# Antibody swaps against a Pseudonaja textilis cystatin

Target, the cystatin domain from Pseudonaja textilis: GGLSPRSVTDPDVQKAAEFAVQEYNSLSTNAYYYKQLRIVEAQSQVVAGAKYYLTMELMKTKCAKATGKPKVYKEIQNCELPPKAQQEKLTCHFQVWSRPW

Starting antibody Fv, numbered sequentially along each chain: VH: QVQLVQSGAEVKKPGSSVKVSCKASGGTLSNSEVSWVRQAPGQGLEWMGGIVTISGVANYAQKFQGRVTITADESTSTAYMELSSLRSEDTAVYYCARDGGERFSISNALAVWGQGTLVTVSS VL: AIRMTQSPSSVSASVGDRVTITCRASQGDFFNVAWYQQKPGRAPKLLISTISNLQSGVPSRFSGGGSGRGFTLTISSLQLEDFATYYCQQDYGITKTFGQGTKVEIK

The two are predicted to dock like this:
Amino acid sequence: GGLSPRSVTDPDVQKAAEFAVQEYNSLSTNAYYYKQLRIVEAQSQVVAGAKYYLTMELMKTKCAKATGKPKVYKEIQNCELPPKAQQEKLTCHFQVWSRPW
Amino acid sequence: QVQLVQSGAEVKKPGSSVKVSCKASGGTLSNSEVSWVRQAPGQGLEWMGGIVTISGVANYAQKFQGRVTITADESTSTAYMELSSLRSEDTAVYYCARDGGERFSISNALAVWGQGTLVTVSS
Amino acid sequence: AIRMTQSPSSVSASVGDRVTITCRASQGDFFNVAWYQQKPGRAPKLLISTISNLQSGVPSRFSGGGSGRGFTLTISSLQLEDFATYYCQQDYGITKTFGQGTKVEIK
Repeated sequence: GGLSPRSVTDPDVQKAAEFAVQEYNSLSTNAYYYKQLRIVEAQSQVVAGAKYYLTMELMKTKCAKATGKPKVYKEIQNCELPPKAQQEKLTCHFQVWSRPW
Repeated sequence: QVQLVQSGAEVKKPGSSVKVSCKASGGTLSNSEVSWVRQAPGQGLEWMGGIVTISGVANYAQKFQGRVTITADESTSTAYMELSSLRSEDTAVYYCARDGGERFSISNALAVWGQGTLVTVSS
Repeated sequence: AIRMTQSPSSVSASVGDRVTITCRASQGDFFNVAWYQQKPGRAPKLLISTISNLQSGVPSRFSGGGSGRGFTLTISSLQLEDFATYYCQQDYGITKTFGQGTKVEIK
């Protein structure tokens, strides 16, 4: 049937979240990278491959995108956050579908 | 190259049901999610639900939960949407639409659309 | 339920004008936005699949952008064939939510 809850620590969930962060930053036109703070909720469906429904909190970092080659997930996660008074979280809902080809 | 071809227009009485078909030609519905989206005259687009055709897993918009049933027949590459307990407010064009089939995506935008099926509910 | 609000609801413009349409969620922060074009009597056509990802065959005068709660579709130089209604859409968990539409009319 429907959606199955998934542990946010599941390696496959973590890999899906990593993909979502990289794709979001690649497509977003904001001048700064947004890093993952946490996975709020994860669900999946066994379909053609796996389809993950991720609710994630992201945060704008001090890393500007214009400073060289694109950053990969690990580099984005190492970015410093602005002072707490300037922090604004985004709650993002991703559908990550990894299909067999 | 994939085209979605829907069944023809229907006129229905209040309280009855309608079942609209959506057949893929020039390709397959395997490895894709088919959504049903309706549009009442002069109104915007409204998502009703969708189905991953190979698994048969369907999800529904809360507004239509209990009245809509979405199914698929993988062997014929056809998806179906059945809406029950019809009211005059259900008069609309009903579209099927399929995602783009990307190997990896963070959303499933509706890349391929059927031509639409007008369903008129009149007393 | 989460609603998507487009601004403006309609715009009257001339060939060659720059047109910008904005899409915002009613609550919560948000993520990816798709944009569709619909002409009268026809099915919608996907223009942009995720924020700025232009679909194959869509003219380069169309562009998308944004972050956070505000997303835009821009037509840099409006052509005669661009007069249509435009919808944004995004996913919330399993559901898809469309904006109310923006009608772009010839002046």

All structures here were generated by a model, and the effects on binding were predicted from them rather than measured.

## Heavy-chain I106L and N108T

The CDR-H3 swaps I106L and N108T left the modelled interface about the same. Like the isoleucine, heavy-chain L106 lay against the target's helical F19, A20 and E23, though it traded F94 for V96 and lost a backbone hydrogen bond to Q95. Heavy-chain T108 still met target W97. Similar sizes probably explained the tolerance, and the starting design stayed the best so far.

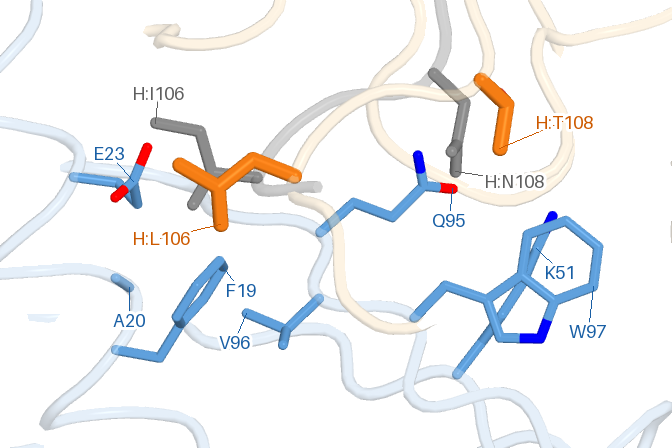
Heavy-chain I106L and N108T near target F19, E23 and W97, with old side chains gray, new ones orange and target residues blue. Throughout, dashed lines are the polar contacts of just the one model drawn; the text goes by what most predictions agree on, which may be fewer bonds.

## Heavy-chain E33Y and R103V

With E33Y and R103V, the mutant was far less likely to bind, by the model. Heavy-chain E33, in CDR-H1, had formed a salt bridge with target K51, while heavy-chain R103 had rested on target W101 and paired backbones with R99. Tyrosine removed a charge and valine shortened a long side chain, but no reliable pose emerged to show which mattered.

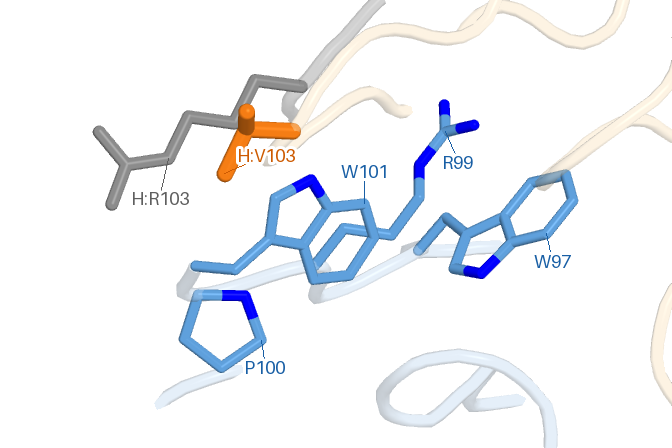
Heavy-chain R103V with target W97, R99, P100 and W101.

## Heavy-chain E33V and S105Y

Pairing E33V with S105Y made the modelled interaction much weaker. Valine could not supply heavy-chain E33's salt bridge either. Heavy-chain S105 had hydrogen-bonded backbone to backbone with W97 on a target strand, where a tyrosine ring may have been too bulky. The model could not place this mutant with confidence, so that remained a guess.

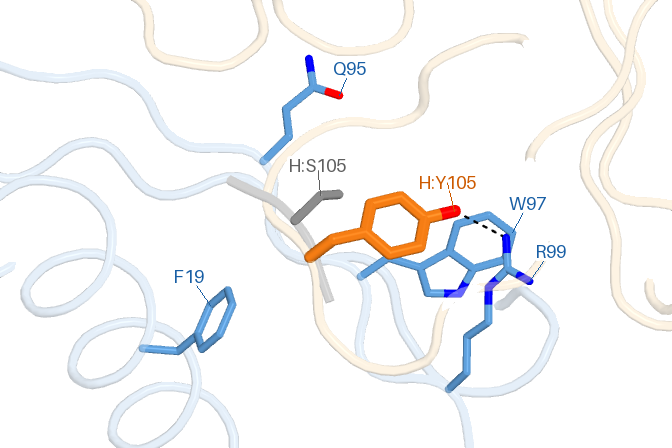
Heavy-chain S105Y with target F19, Q95, W97 and R99.

## Heavy-chain F104W and S107H

F104W with S107H made little difference to the modelled interaction and was not kept. The larger ring of heavy-chain W104 retained target F19 and S98 and added V96. However, heavy-chain H107 only grazed target Q95, and the backbone bonds to Q95 from positions 106 and 107 disappeared. The gain and loss may have cancelled.

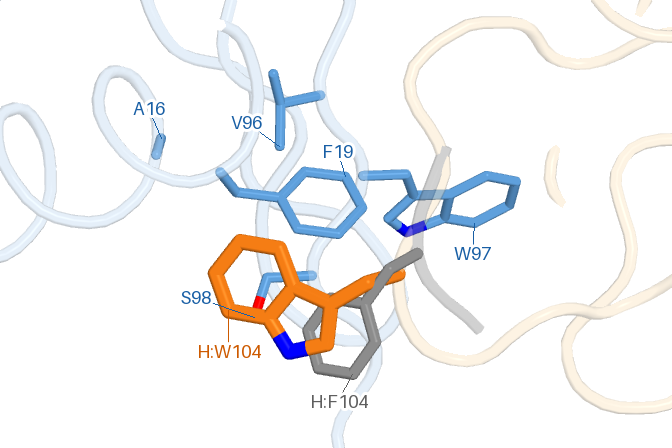
Heavy-chain F104W with target A16, F19, V96 and S98.

## Heavy-chain G101T and light-chain F31N

The modelled interface deteriorated sharply with heavy-chain G101T and light-chain F31N. Light-chain F31, in CDR-L1, had covered target Y24, C92, H93 and F94, a largely aromatic patch that a small polar asparagine seemed ill suited to. Heavy-chain G101 had hardly touched the target, though glycine's flexibility may have helped CDR-H3 bend. There was no dependable pose for checking either idea.

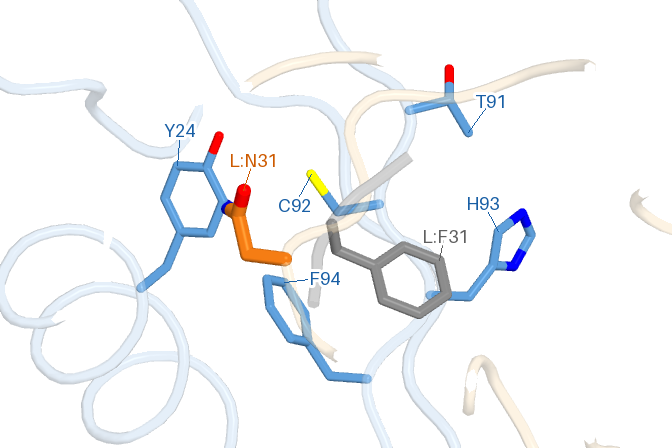
Light-chain F31N laid onto the earlier design's pose, with target Y24, C92, H93 and F94.

## Heavy-chain R103W and S105Y

Combining R103W and S105Y left the antibody much less likely to bind, by the model, and its pose uncertain. Both swaps put large rings into the stretch of CDR-H3 whose backbone had paired with target R99 and W97. Crowding was a plausible cause, although neither swap was tested alone.

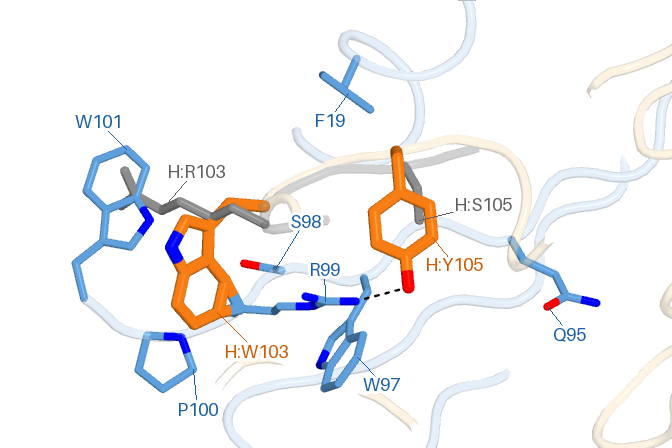
Heavy-chain R103W and S105Y with target W97, R99 and W101.

## Light-chain F30L and G93T

With F30L and G93T, the modelled interface held roughly level, and neither swap was retained. Light-chain F30 had only brushed target T91, and leucine found no lasting contact. Light-chain T93, in CDR-L3, lost the glycine's backbone bond to target Q95. New hydrogen bonds elsewhere, from heavy-chain S105 to target R99 and light-chain D29 to target H93, may have compensated.

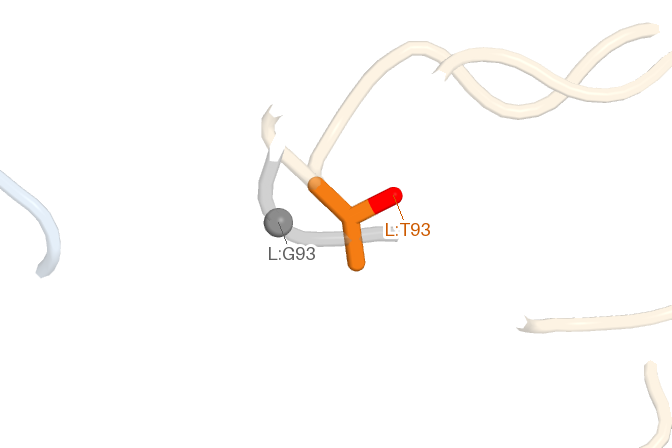
Light-chain G93T, with the old binder laid onto the new pose and no target residue close enough to draw.

## Heavy-chain F104W and light-chain D29S

Heavy-chain F104W together with light-chain D29S improved the modelled interface, giving a new best design so far. W104 kept target F19 and S98 and spread onto K15, A16 and V96, its broad ring spanning helix and strand. Light-chain S29 gave up packing on target L90 and T91, but kept the hydrogen bond to T91 and paired backbones with H93.

Since F104W had made little difference alongside S107H, the gain could not be assigned to tryptophan alone. Both swaps were carried forward.

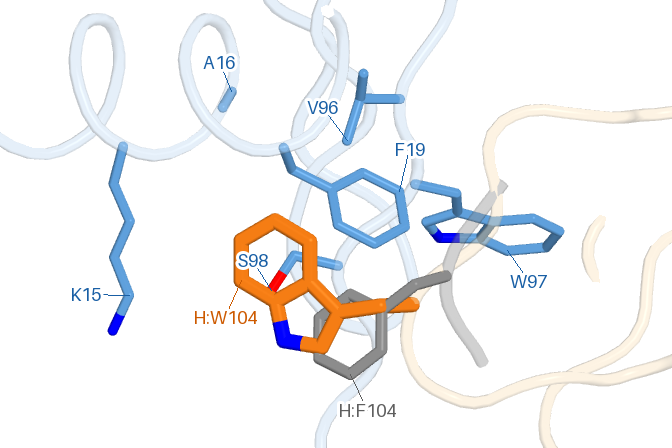
Heavy-chain F104W with target K15, A16, F19, V96 and S98.

## Heavy-chain E102K and light-chain G93L

The modelled interaction got weaker with heavy-chain E102K and light-chain G93L. K102 preserved the backbone bond to target R99, but placed a positive charge near that arginine. L93 kept its bond to target Q95 and added packing on L3 and Y53, while neighbouring light-chain Y92 lost target Y53 and F94. Charge repulsion or displacement of the tyrosine could have been responsible.

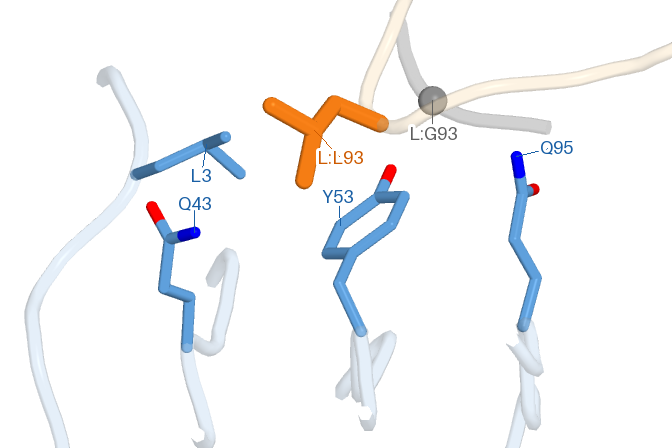
Light-chain G93L with target L3, Y53 and Q95.

## Heavy-chain N31M and light-chain F31Q

By the model, heavy-chain N31M plus light-chain F31Q made binding far less likely. M31 kept the backbone bond to target R99 but shifted from W101 to P100. Q31 still reached target Y24 and F94, though it exchanged L27 for C92. As with asparagine earlier, a polar amide was probably a poor substitute for a ring on this aromatic patch, but the methionine may have contributed too.

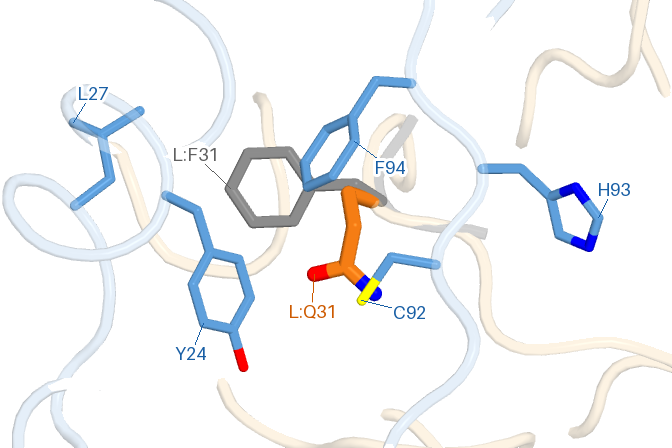
Light-chain F31Q with target Y24, L27, H93 and F94.

## Heavy-chain V52L and light-chain T50R

Swapping in heavy-chain V52L and light-chain T50R weakened the modelled interaction greatly. V52, in CDR-H2, had sat against target V47 and W97, and T50, in CDR-L2, against target L27. Both replacements were longer, and arginine brought charge to a hydrophobic contact. They may not have fitted, but the pose was too uncertain to tell.

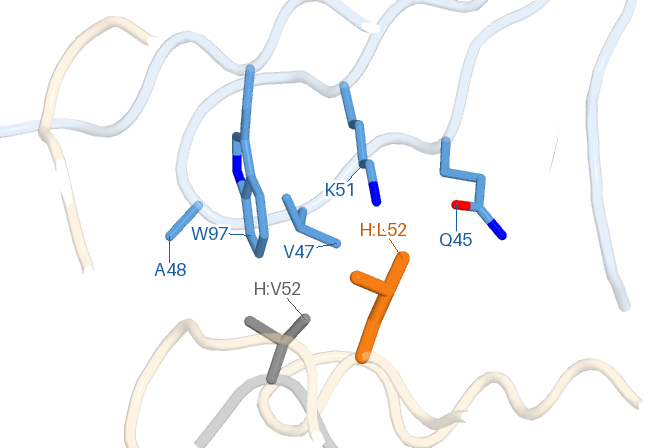
Heavy-chain V52L with target V47, A48 and W97.

## Heavy-chain G101L and I106F

G101L and I106F caused a large deterioration in the modelled interface. Heavy-chain F106 kept target A20, E23 and F94 and added F19 and V96, while heavy-chain L101 remained at the fringe, so the swapped residues' contacts did not explain the drop. Both mutants that replaced G101 fared badly, hinting that the loop needed glycine, though each carried another swap.

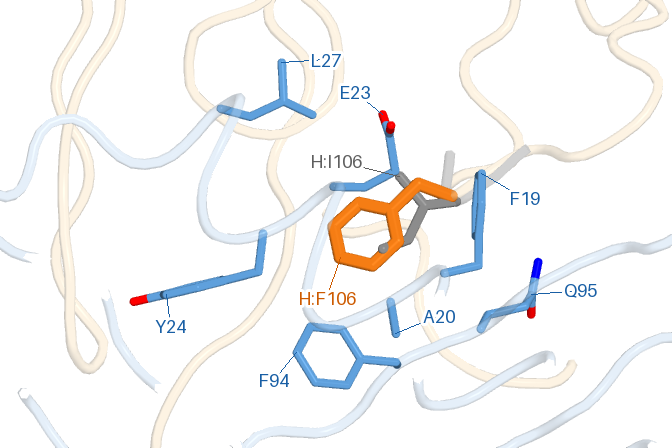
Heavy-chain I106F with target F19, A20, E23 and F94.

## Light-chain N53R and I94F

The mutant carrying N53R and I94F was more likely to bind, by the model, and became the best design so far. Light-chain R53, in CDR-L2, kept the packing on target L27 and formed a salt bridge with E23 on the same helix. Light-chain F94, in CDR-L3, held on to target L3 and extended to Q45. Charge pairing and a broader hydrophobic surface could each have helped, and both swaps were kept.

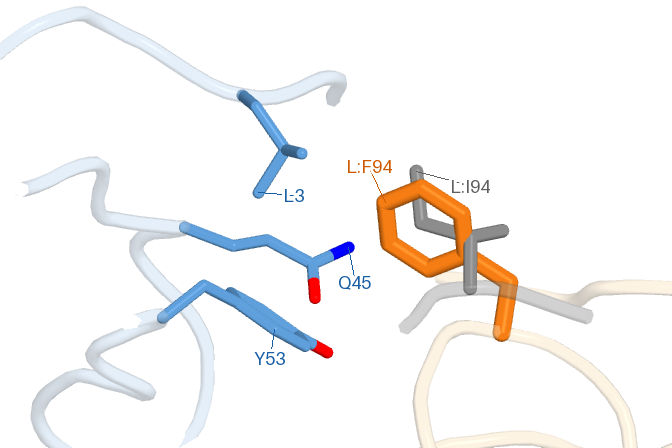
Light-chain I94F with target L3, Q45 and Y53.

## Light-chain Y92H and F94L

With Y92H and F94L, the modelled interaction became much weaker. Light-chain Y92 had lain across target Y53, H93, F94 and Q95, whereas histidine merely skimmed Q95. Light-chain L94 kept target L3 but traded Q45 for Y53. Shrinking both CDR-L3 side chains probably left the target's strands poorly covered, with the more visible loss at position 92.

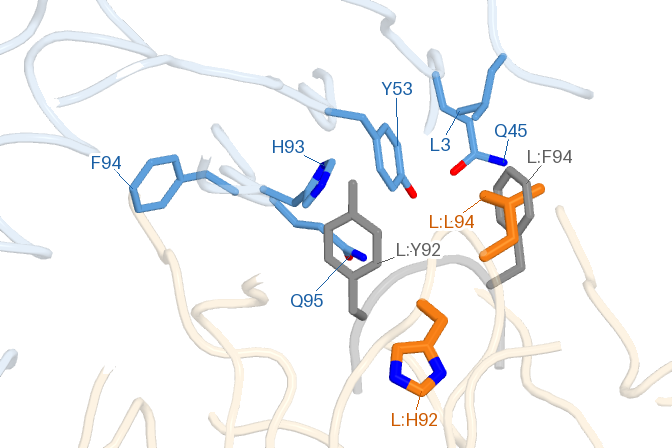
Light-chain Y92H and F94L with target L3, Q45, Y53, H93 and Q95.

## Heavy-chain S55D and I106L

S55D with I106L left the antibody about as likely to bind, by the model, so the best design so far stood. Heavy-chain D55, in CDR-H2, replaced serine's packing on target V47 with a hydrogen bond to the backbone of A48. Heavy-chain L106 kept target F19 and E23 and added F94. Elsewhere, the salt bridge from heavy-chain E33 to target K51 vanished, perhaps offsetting these gains.

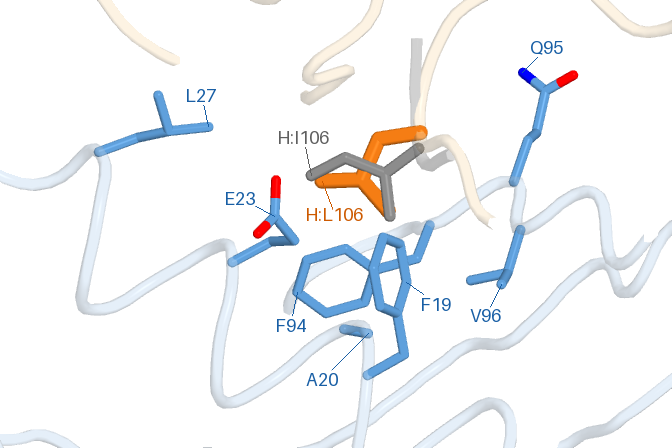
Heavy-chain I106L with target F19, E23 and F94.

## Heavy-chain S55D and light-chain N32G

The modelled interaction got stronger with heavy-chain S55D and light-chain N32G, and this mutant became the best design so far. D55 again bonded to the backbone of target A48 and now packed against it too, a carboxylate being a natural partner for an exposed loop amide. Light-chain position 32 scarcely met target Q95 before or after, so any benefit from glycine was probably indirect.

The heavy-chain E33 salt bridge was lost again, suggesting it was dispensable here. S55D had brought no gain alongside I106L, so the credit stayed with the pair.

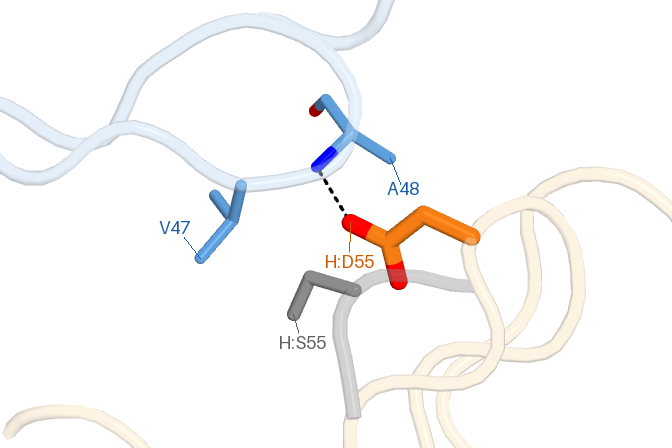
Heavy-chain S55D with target V47 and A48.

## Heavy-chain V57T and light-chain G93L

Heavy-chain V57T and light-chain G93L made the modelled interface deteriorate. V57 had no stable target contact, and threonine only grazed V47. L93 again packed on target L3 and Y53, but lost the glycine's backbone bonds to K51 and Q95. With leucine in two weaker mutants and threonine in an unchanged one, position 93 seemed to have limited room.

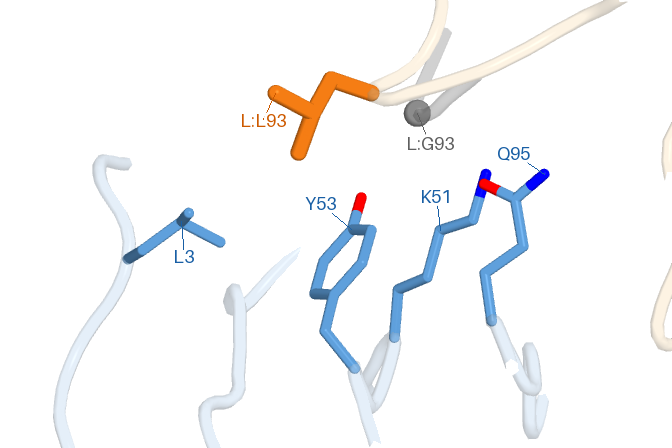
Light-chain G93L with target L3, K51, Y53 and Q95.

## Light-chain F30H and T50L

F30H and T50L left the mutant far less likely to bind, by the model. In the best design so far, light-chain F30 had packed on target H93, F94 and Q95, with a backbone bond to Q95; histidine kept only a faint touch on H93. Light-chain L50 still met target L27, but light-chain R53 lost that contact. Losing the phenylalanine's packing seemed the likelier cause, and would explain why F30L was tolerated earlier, when the ring was barely engaged.

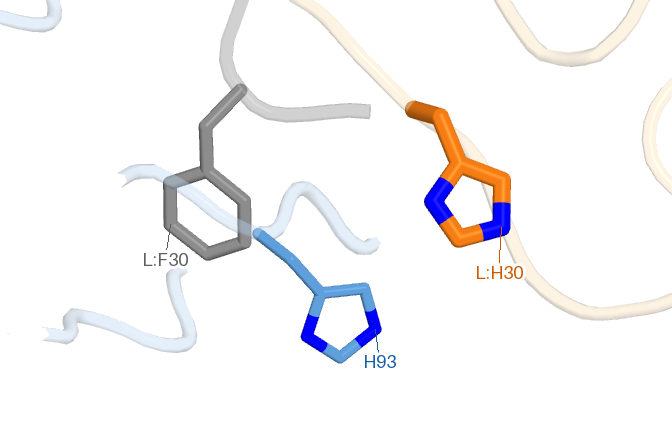
Light-chain F30H near target H93, with the old binder laid onto the new pose.

## The final design and what the target wants

The best design overall carried heavy-chain S55D and F104W with light-chain D29S, N32G, N53R and I94F. Its modelled interface was much improved over the start and was predicted with confidence.

Final sequence: VH: QVQLVQSGAEVKKPGSSVKVSCKASGGTLSNSEVSWVRQAPGQGLEWMGGIVTIDGVANYAQKFQGRVTITADESTSTAYMELSSLRSEDTAVYYCARDGGERWSISNALAVWGQGTLVTVSS VL: AIRMTQSPSSVSASVGDRVTITCRASQGSFFGVAWYQQKPGRAPKLLISTISRLQSGVPSRFSGGGSGRGFTLTISSLQLEDFATYYCQQDYGFTKTFGQGTKVEIK

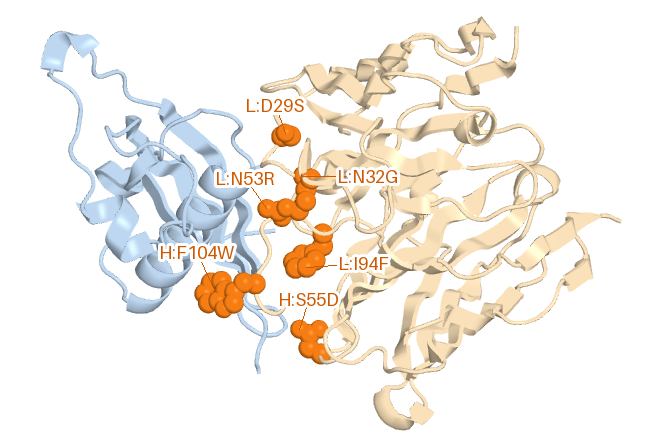
The whole final complex, with the target pale blue, the binder pale orange and side chains that differ from the start as orange spheres.

The predictions favored aromatic side chains over the target's helix and strands: tryptophan at heavy-chain 104 against target K15, A16, F19 and V96, and phenylalanine at light-chain 31 against target Y24 and F94. They also favored light-chain F30 along target H93 to Q95, light-chain Y92 on target Y53, and light-chain F94 by target Q45, V47, K51 and W97. Heavy-chain 106 accepted isoleucine or leucine against target F19 and E23.

The favored polar contacts were light-chain R53 with target E23, heavy-chain D55 with the target's A48 backbone, and heavy-chain D99 with target R99. CDR-H3 backbone pairing with target W97 and R99 persisted from start to finish, through heavy-chain S105 and R103.

Because swaps came in pairs, the cautions are tentative. The predictions argued against polar replacements for the engaged light-chain rings, and against added bulk at heavy-chain G101 and S105 or light-chain T50. They also disfavored leucine at light-chain 93 and the replacements tried at heavy-chain E33, V52 and R103. Extra packing alone did not ensure a stronger modelled interaction.